Substitutions in a nanobody designed against thioredoxin

The target was the thiol reductase thioredoxin from Gammaproteobacteria.

Target sequence: MTTGYPDFNPDYRDDAPTIVDVEAWAGYAILEFGASWCGHCLSAEPVIKNVLVDHPQLPHIRIADGRGKKLGRLFRVKLWPTLILLKDGQEIMRLVRPTRIAEVSDLLAVI

Starting nanobody, numbered sequentially along the chain: EVQLVESGGGLVQAGGSLRLSCVASGIISNSHWMAWYRQPPGNERDWVATIGGSLTFYADSVKGRFTVSRDNAKNTLYLQMNSLEPEDTATYYCWDYYRPIWGQGTLVTVSS

In silico complex, binder last:
Amino acid sequence: MTTGYPDFNPDYRDDAPTIVDVEAWAGYAILEFGASWCGHCLSAEPVIKNVLVDHPQLPHIRIADGRGKKLGRLFRVKLWPTLILLKDGQEIMRLVRPTRIAEVSDLLAVI
Amino acid sequence: EVQLVESGGGLVQAGGSLRLSCVASGIISNSHWMAWYRQPPGNERDWVATIGGSLTFYADSVKGRFTVSRDNAKNTLYLQMNSLEPEDTATYYCWDYYRPIWGQGTLVTVSS
Repeated sequence: MTTGYPDFNPDYRDDAPTIVDVEAWAGYAILEFGASWCGHCLSAEPVIKNVLVDHPQLPHIRIADGRGKKLGRLFRVKLWPTLILLKDGQEIMRLVRPTRIAEVSDLLAVI
Repeated sequence: EVQLVESGGGLVQAGGSLRLSCVASGIISNSHWMAWYRQPPGNERDWVATIGGSLTFYADSVKGRFTVSRDNAKNTLYLQMNSLEPEDTATYYCWDYYRPIWGQGTLVTVSS
């Protein structure tokens, strides 16, 4: 299975979806909350990418979080990065500040 | 069974515009994540744009020129392509994340 196929742009978005949009989504998706300047986010990125290349059918959305960012508050995000696994718009699992490939693999094992 | 059929491709001069369509047959949820990809001649398939609900994402090479949209009543995904460049020459494919299938593609050729 090819690693770049199909791809999804992983930039941290400032224009996050609304909670209503998120709750309407079908199937599985990963929300990753963080910021491009965050050291833990930078360190986790290669670990997360290593696992996600094996899941090209899983939308992965990076959402900028911080002061005034409503979606992160609604999901009670406290530390960056936080990965939230959604099923049909509902959180079923989360992973905070991953450092090992196995942690990210375990998050996706329920799929 | 869901099938994806792309159309709207053709020959266009640089600076021109085209609108591509991707019609899904069968049952499709309006909550599906969908995308456009393109394959330039002799190259790998590249991501172009994604839509999930009201959320849209674009590759840097197309930002400001391309717009992805959908009409859920018609089970149709659109790609509006403006300010076309020769580098946009490719076969364009739509993709459904919920049921990962590819269509046959529609060829876009941008002449200088």

All structures and effects described here were computed, and none was confirmed by experiment.

Design 1. G52R, in CDR2, was predicted to be very harmful relative to the starting nanobody. The glycine had only grazed target W25, and with arginine the complex could not be modelled reliably. A long, charged side chain may have fitted poorly beside this aromatic ring.

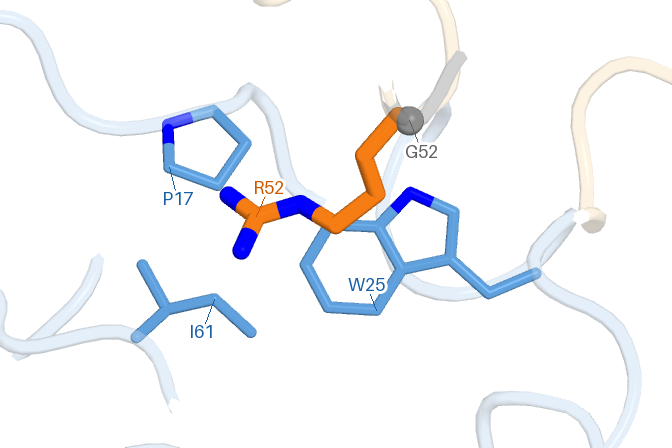
G52R laid onto the earlier design's pose, with the old residue gray, the new one orange and target P17, W25 and I61 blue. These views use one predicted model apiece and draw its polar contacts as dashes; only those that persist from model to model count as bonds in the text.

Design 2. G52I raised predicted affinity over the starting nanobody. Isoleucine packed against target W25, which glycine had hardly reached, and binder W33 gained a contact with target A29. A moderately sized hydrocarbon side chain probably filled the space beside the tryptophan. The substitution was carried forward.

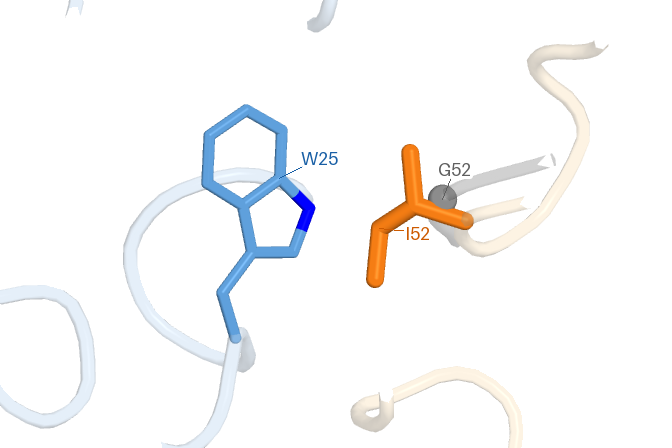
G52I beside target W25.

Design 3. L55T/F57Y, both in CDR2, was predicted to diminish binding compared with the best design so far. L55 had rested on target P17, whereas threonine only brushed target D21. Tyrosine kept the phenylalanine's contacts with target R13 and I61. The pose also shifted, moving binder W95 from target Q57 to P6 and bringing binder K63 near the like-charged target R13, a possible source of repulsion.

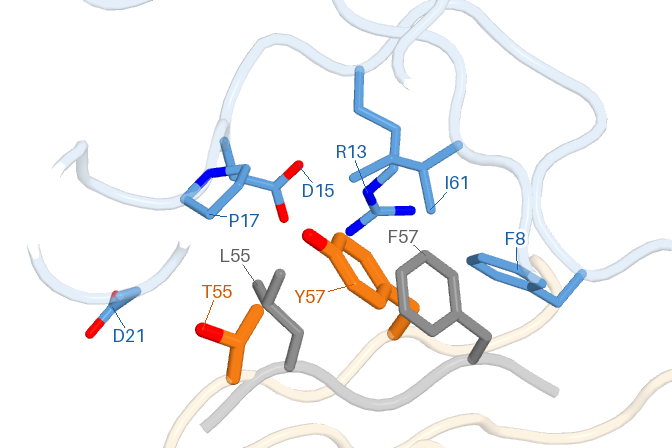
L55T/F57Y with target F8, R13, P17, D21 and I61.

Design 4. With N30D/I52G/P100K, one substitution in each CDR, predicted affinity fell. Position 30 had no stable contact before or after, and K100 gained one with target Q57. The return to glycine gave up the packing on target W25, and binder W33 lost target A29. This reversal of design 2 was the likeliest cause.

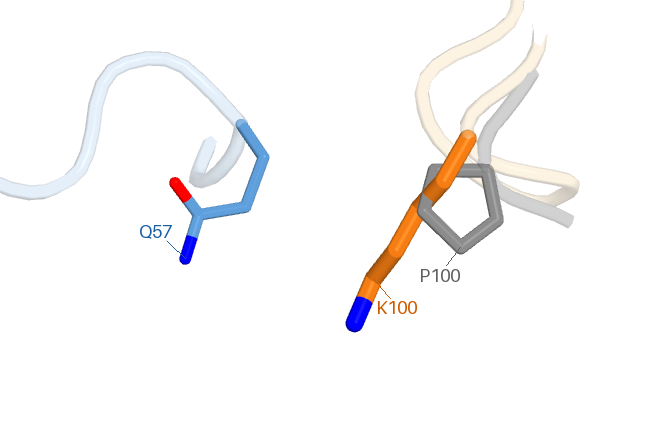
P100K beside target Q57.

Design 5. Y97N, in CDR3, was predicted to be harmful. The tyrosine had lain across Q57, L58 and P59 in a target loop, while asparagine only skimmed target A26, Y28 and P59. Neighbouring binder Y98 also lost target G27. A small polar amide apparently could not replace the broad surface of the ring.

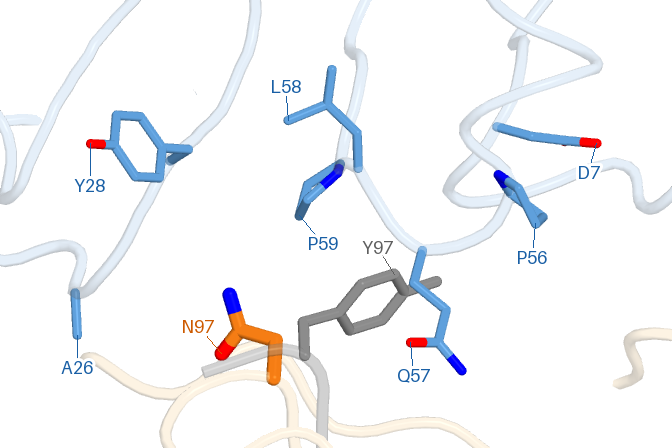
Y97N with target A26, Y28, Q57, L58 and P59.

Design 6. I52T lowered predicted affinity. Threonine formed a hydrogen bond to target W25 in place of the isoleucine's packing, and binder W33 again lost target A29. Covering the tryptophan with nonpolar surface seemed to be worth more than the polar bond.

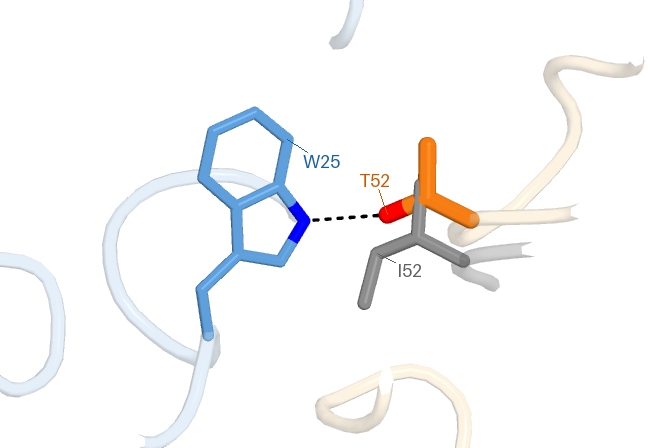
I52T next to target W25.

Design 7. Y97T was predicted to diminish binding sharply. The packing along target Q57, L58 and P59 disappeared, leaving a marginal contact with target A26. A new hydrogen bond from binder Y37 to the backbone of target P56 did not compensate. As with asparagine, the side chain was probably too small to span the loop.

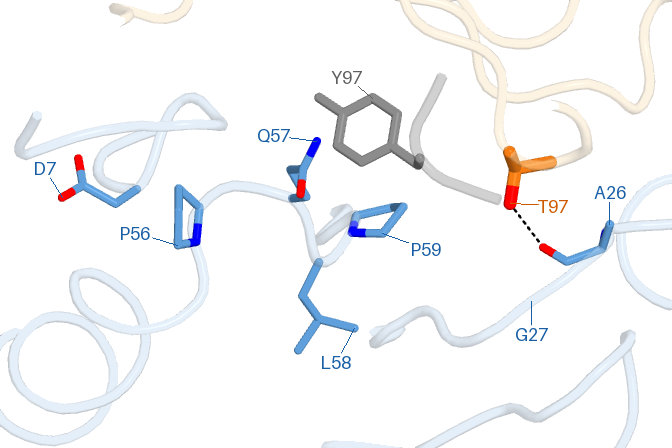
Y97T with target A26 and the loop from P56 to P59.

Design 8. Predicted affinity fell steeply with W33V/W95Y/Y97M, in CDR1 and CDR3. Binder W33 had covered target W25, A29, P59 and I61, while binder W95 and Y97 together covered target Q57 to P59. No reliable binding pose remained. Loss of aromatic surface was a plausible cause, although the three effects could not be separated.

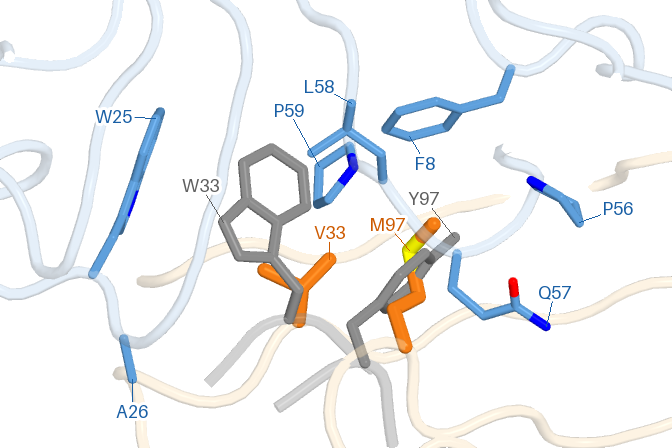
W33V/Y97M with target W25, Q57, L58 and P59.

Design 9. S31E, in CDR1, was predicted to be very harmful. The main-chain hydrogen bond with target A26 survived, and glutamate added packing against the same residue, so the contacts did not explain the result.

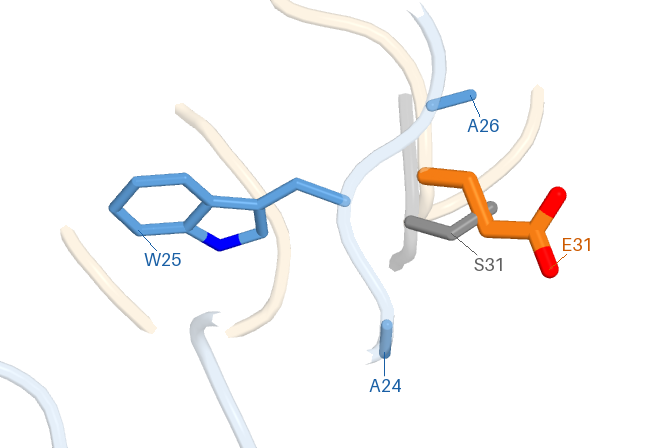
S31E with target A24, W25 and A26.

Design 10. I52M/F57M/Y98V, in CDR2 and CDR3, reduced predicted affinity. M52 still lay against target W25, but M57 kept only target I61 and lost R13, which binder L55 picked up. V98 scarcely reached target A26, where tyrosine had covered both A26 and G27. Removing the rings may have cost more than the exchange at position 52.

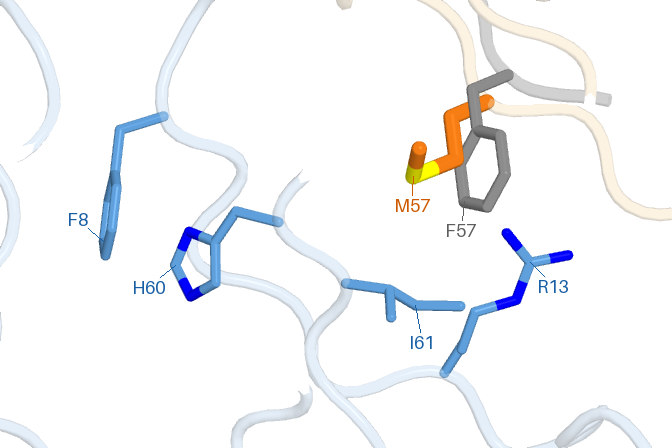
F57M with target F8, R13, H60 and I61.

Design 11. H32Y/F57Y/P100K, spread over all three CDRs, was predicted to boost binding. Y32 packed against target A26, which histidine had only grazed. Y57 retained target R13 and I61, and K100 had no stable contact. Elsewhere, binder Y37 formed a hydrogen bond to the backbone of target P56, and binder W102 met target Q57. The larger ring at position 32 may have helped, but it was not tested alone. This replaced design 2 as the best design so far.

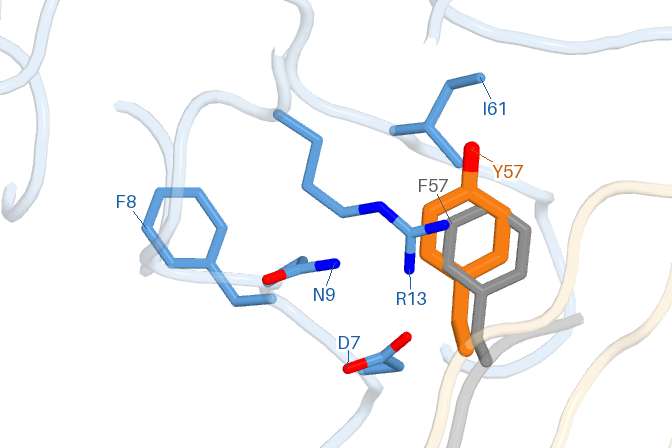
F57Y with target D7, F8, N9, R13 and I61.

Design 12. N30S/S31K/L55T, in CDR1 and CDR2, was predicted to be harmful. Position 30 lost a faint contact with target W25. K31 kept the main-chain bond with target A26 and packed against it, but lacked the serine's hydrogen bond to the backbone of target A24. T55 hardly reached target P17, and the contacts just gained by binder Y37 and W102 disappeared. Any of these losses could have contributed.

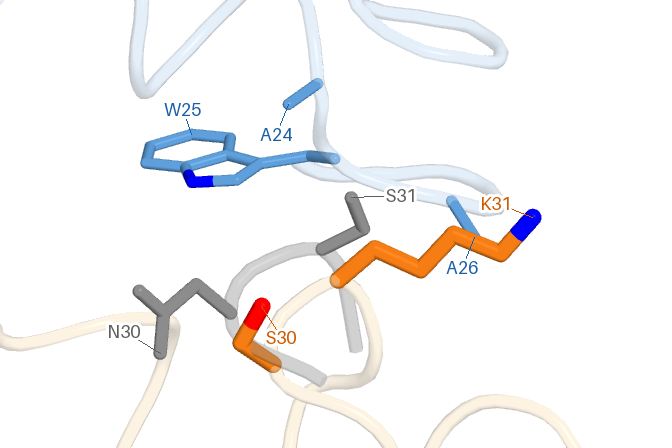
N30S/S31K with target A24, W25 and A26.

Design 13. Y32S/L55I caused a large fall in predicted affinity. I55 contacted target D15 and A16 as well as P17, but S32 no longer reached target A26, and binder S31 lost its hydrogen bond to target A24. The losses lay in CDR1, suggesting that the tyrosine had helped to seat that loop, although a cost from isoleucine could not be excluded.

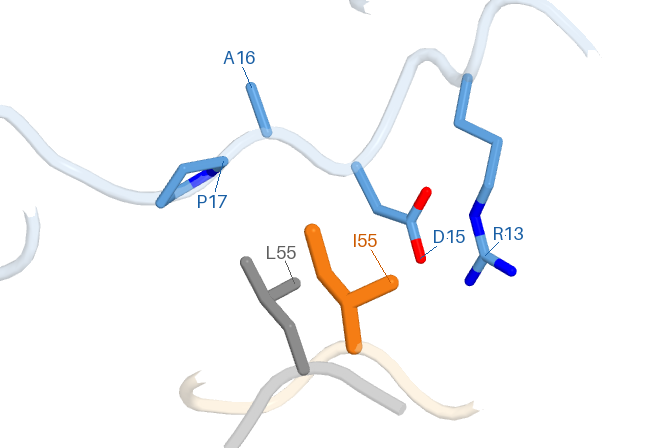
L55I with target R13, D15, A16 and P17.

Design 14. S31F/T56K/Y57M was predicted to diminish binding severely. Previously, binder S31 had formed hydrogen bonds with target A24 and A26, the backbone of binder T56 had bonded to target R13, and binder Y57 had lain against target R13 and I61. The variant gave no dependable pose. Crowding at position 31, a positive charge near the arginine and loss of the tyrosine ring were all possible causes.

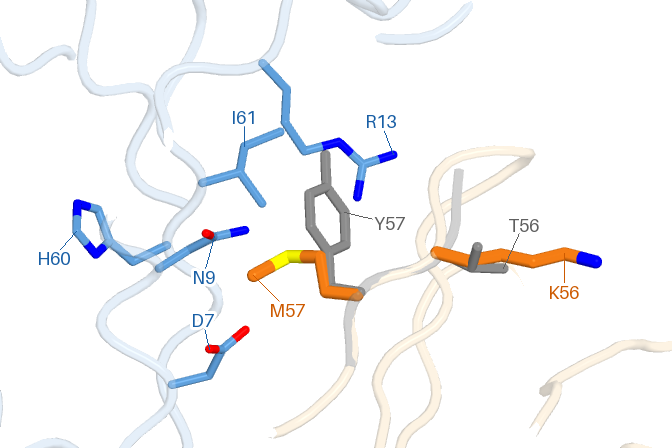
T56K/Y57M laid onto the earlier design's pose, with target D7, N9, R13, H60 and I61.

Design 15. N30D/T50V, in CDR1 and CDR2, was predicted to be helpful. D30 lost the asparagine's faint contact with target W25, while V50 packed against target F8, where threonine had made no stable contact. Binder Y57 also reached target F8, and binder framework residues R45 and D46 met target Y5 and P6, respectively. Binder Y37 and W102 released target P56 and Q57. Exchanging a hydroxyl for a methyl group plausibly suited the phenyl ring, though T50V was not tested alone. Both substitutions were carried forward.

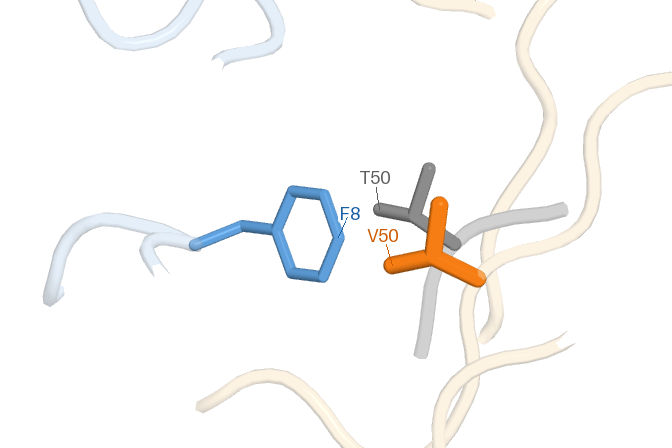
T50V beside target F8.

Design 16. Predicted affinity fell with W33F. Phenylalanine contacted the same target residues as tryptophan, namely W25, A29, P59 and I61, so no lost partner accounted for the change. The larger indole may have filled this hydrophobic patch more completely.

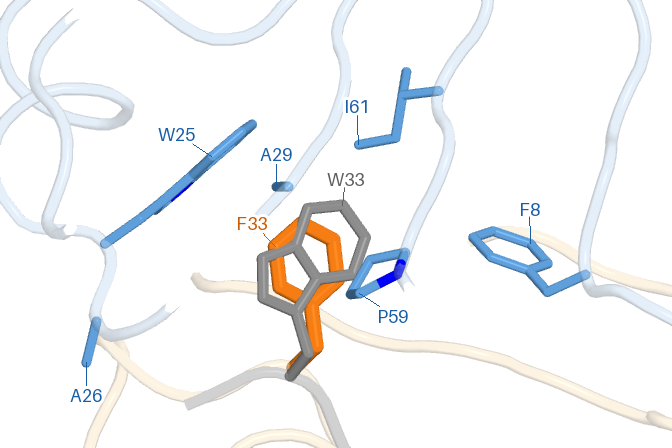
W33F with target W25, A29, P59 and I61.

Design 17. S31R/V50I/L55N was predicted to diminish binding. R31 preserved the hydrogen bonds with target A24 and A26 and packed against both, and N55 stayed on target P17. I50, however, lost target F8. Binder R45 and W102 left target Y5 and binder Y57 left target P10, although binder W47 gained target D7. A looser fit along the target's N-terminal segment may have outweighed the gains.

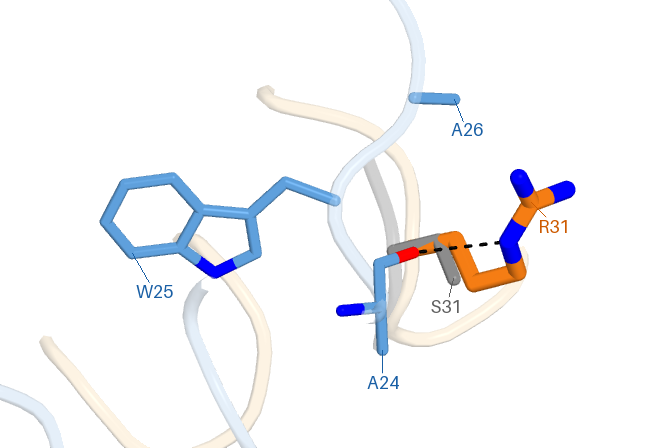
S31R with target A24, W25 and A26.

Design 15 was the best overall. It carried N30D/H32Y/T50V/G52I/F57Y/P100K, had a confidently modelled interface and was predicted to bind far better than the starting nanobody.

Final sequence: EVQLVESGGGLVQAGGSLRLSCVASGIISDSYWMAWYRQPPGNERDWVAVIIGSLTYYADSVKGRFTVSRDNAKNTLYLQMNSLEPEDTATYYCWDYYRKIWGQGTLVTVSS

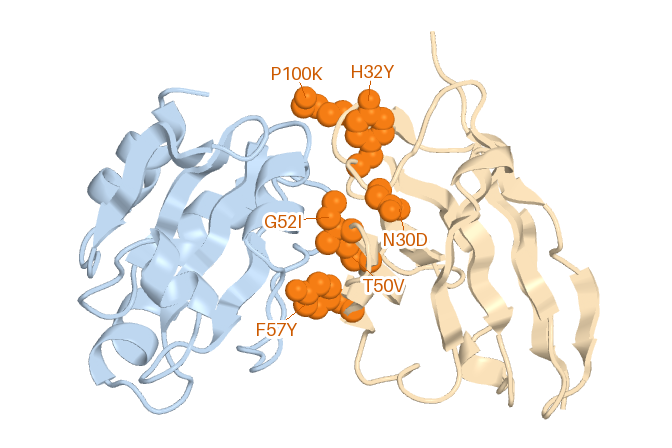
The final complex, with the target pale blue, the binder pale orange and side chains that differ from the start as orange spheres.

Against this target, the predictions favored aromatic and nonpolar packing on a surface made mostly of loops. Single substitutions gave the clearest preferences: tryptophan at binder position 33 against target W25, A29, P59 and I61, isoleucine at 52 against target W25, tyrosine at 97 along target Q57 to P59, and serine over glutamate at 31 beside target A24 and A26. Combined substitutions gave weaker support for aromatic rings at binder positions 32 and 98 around target A26, a ring at 57 against target F8, R13 and I61, valine at 50 on target F8, and leucine at 55 on target P17. The predictions disfavored smaller replacements for the interface aromatics and arginine, threonine or glycine in place of binder I52, as well as every design that replaced binder S31 or L55.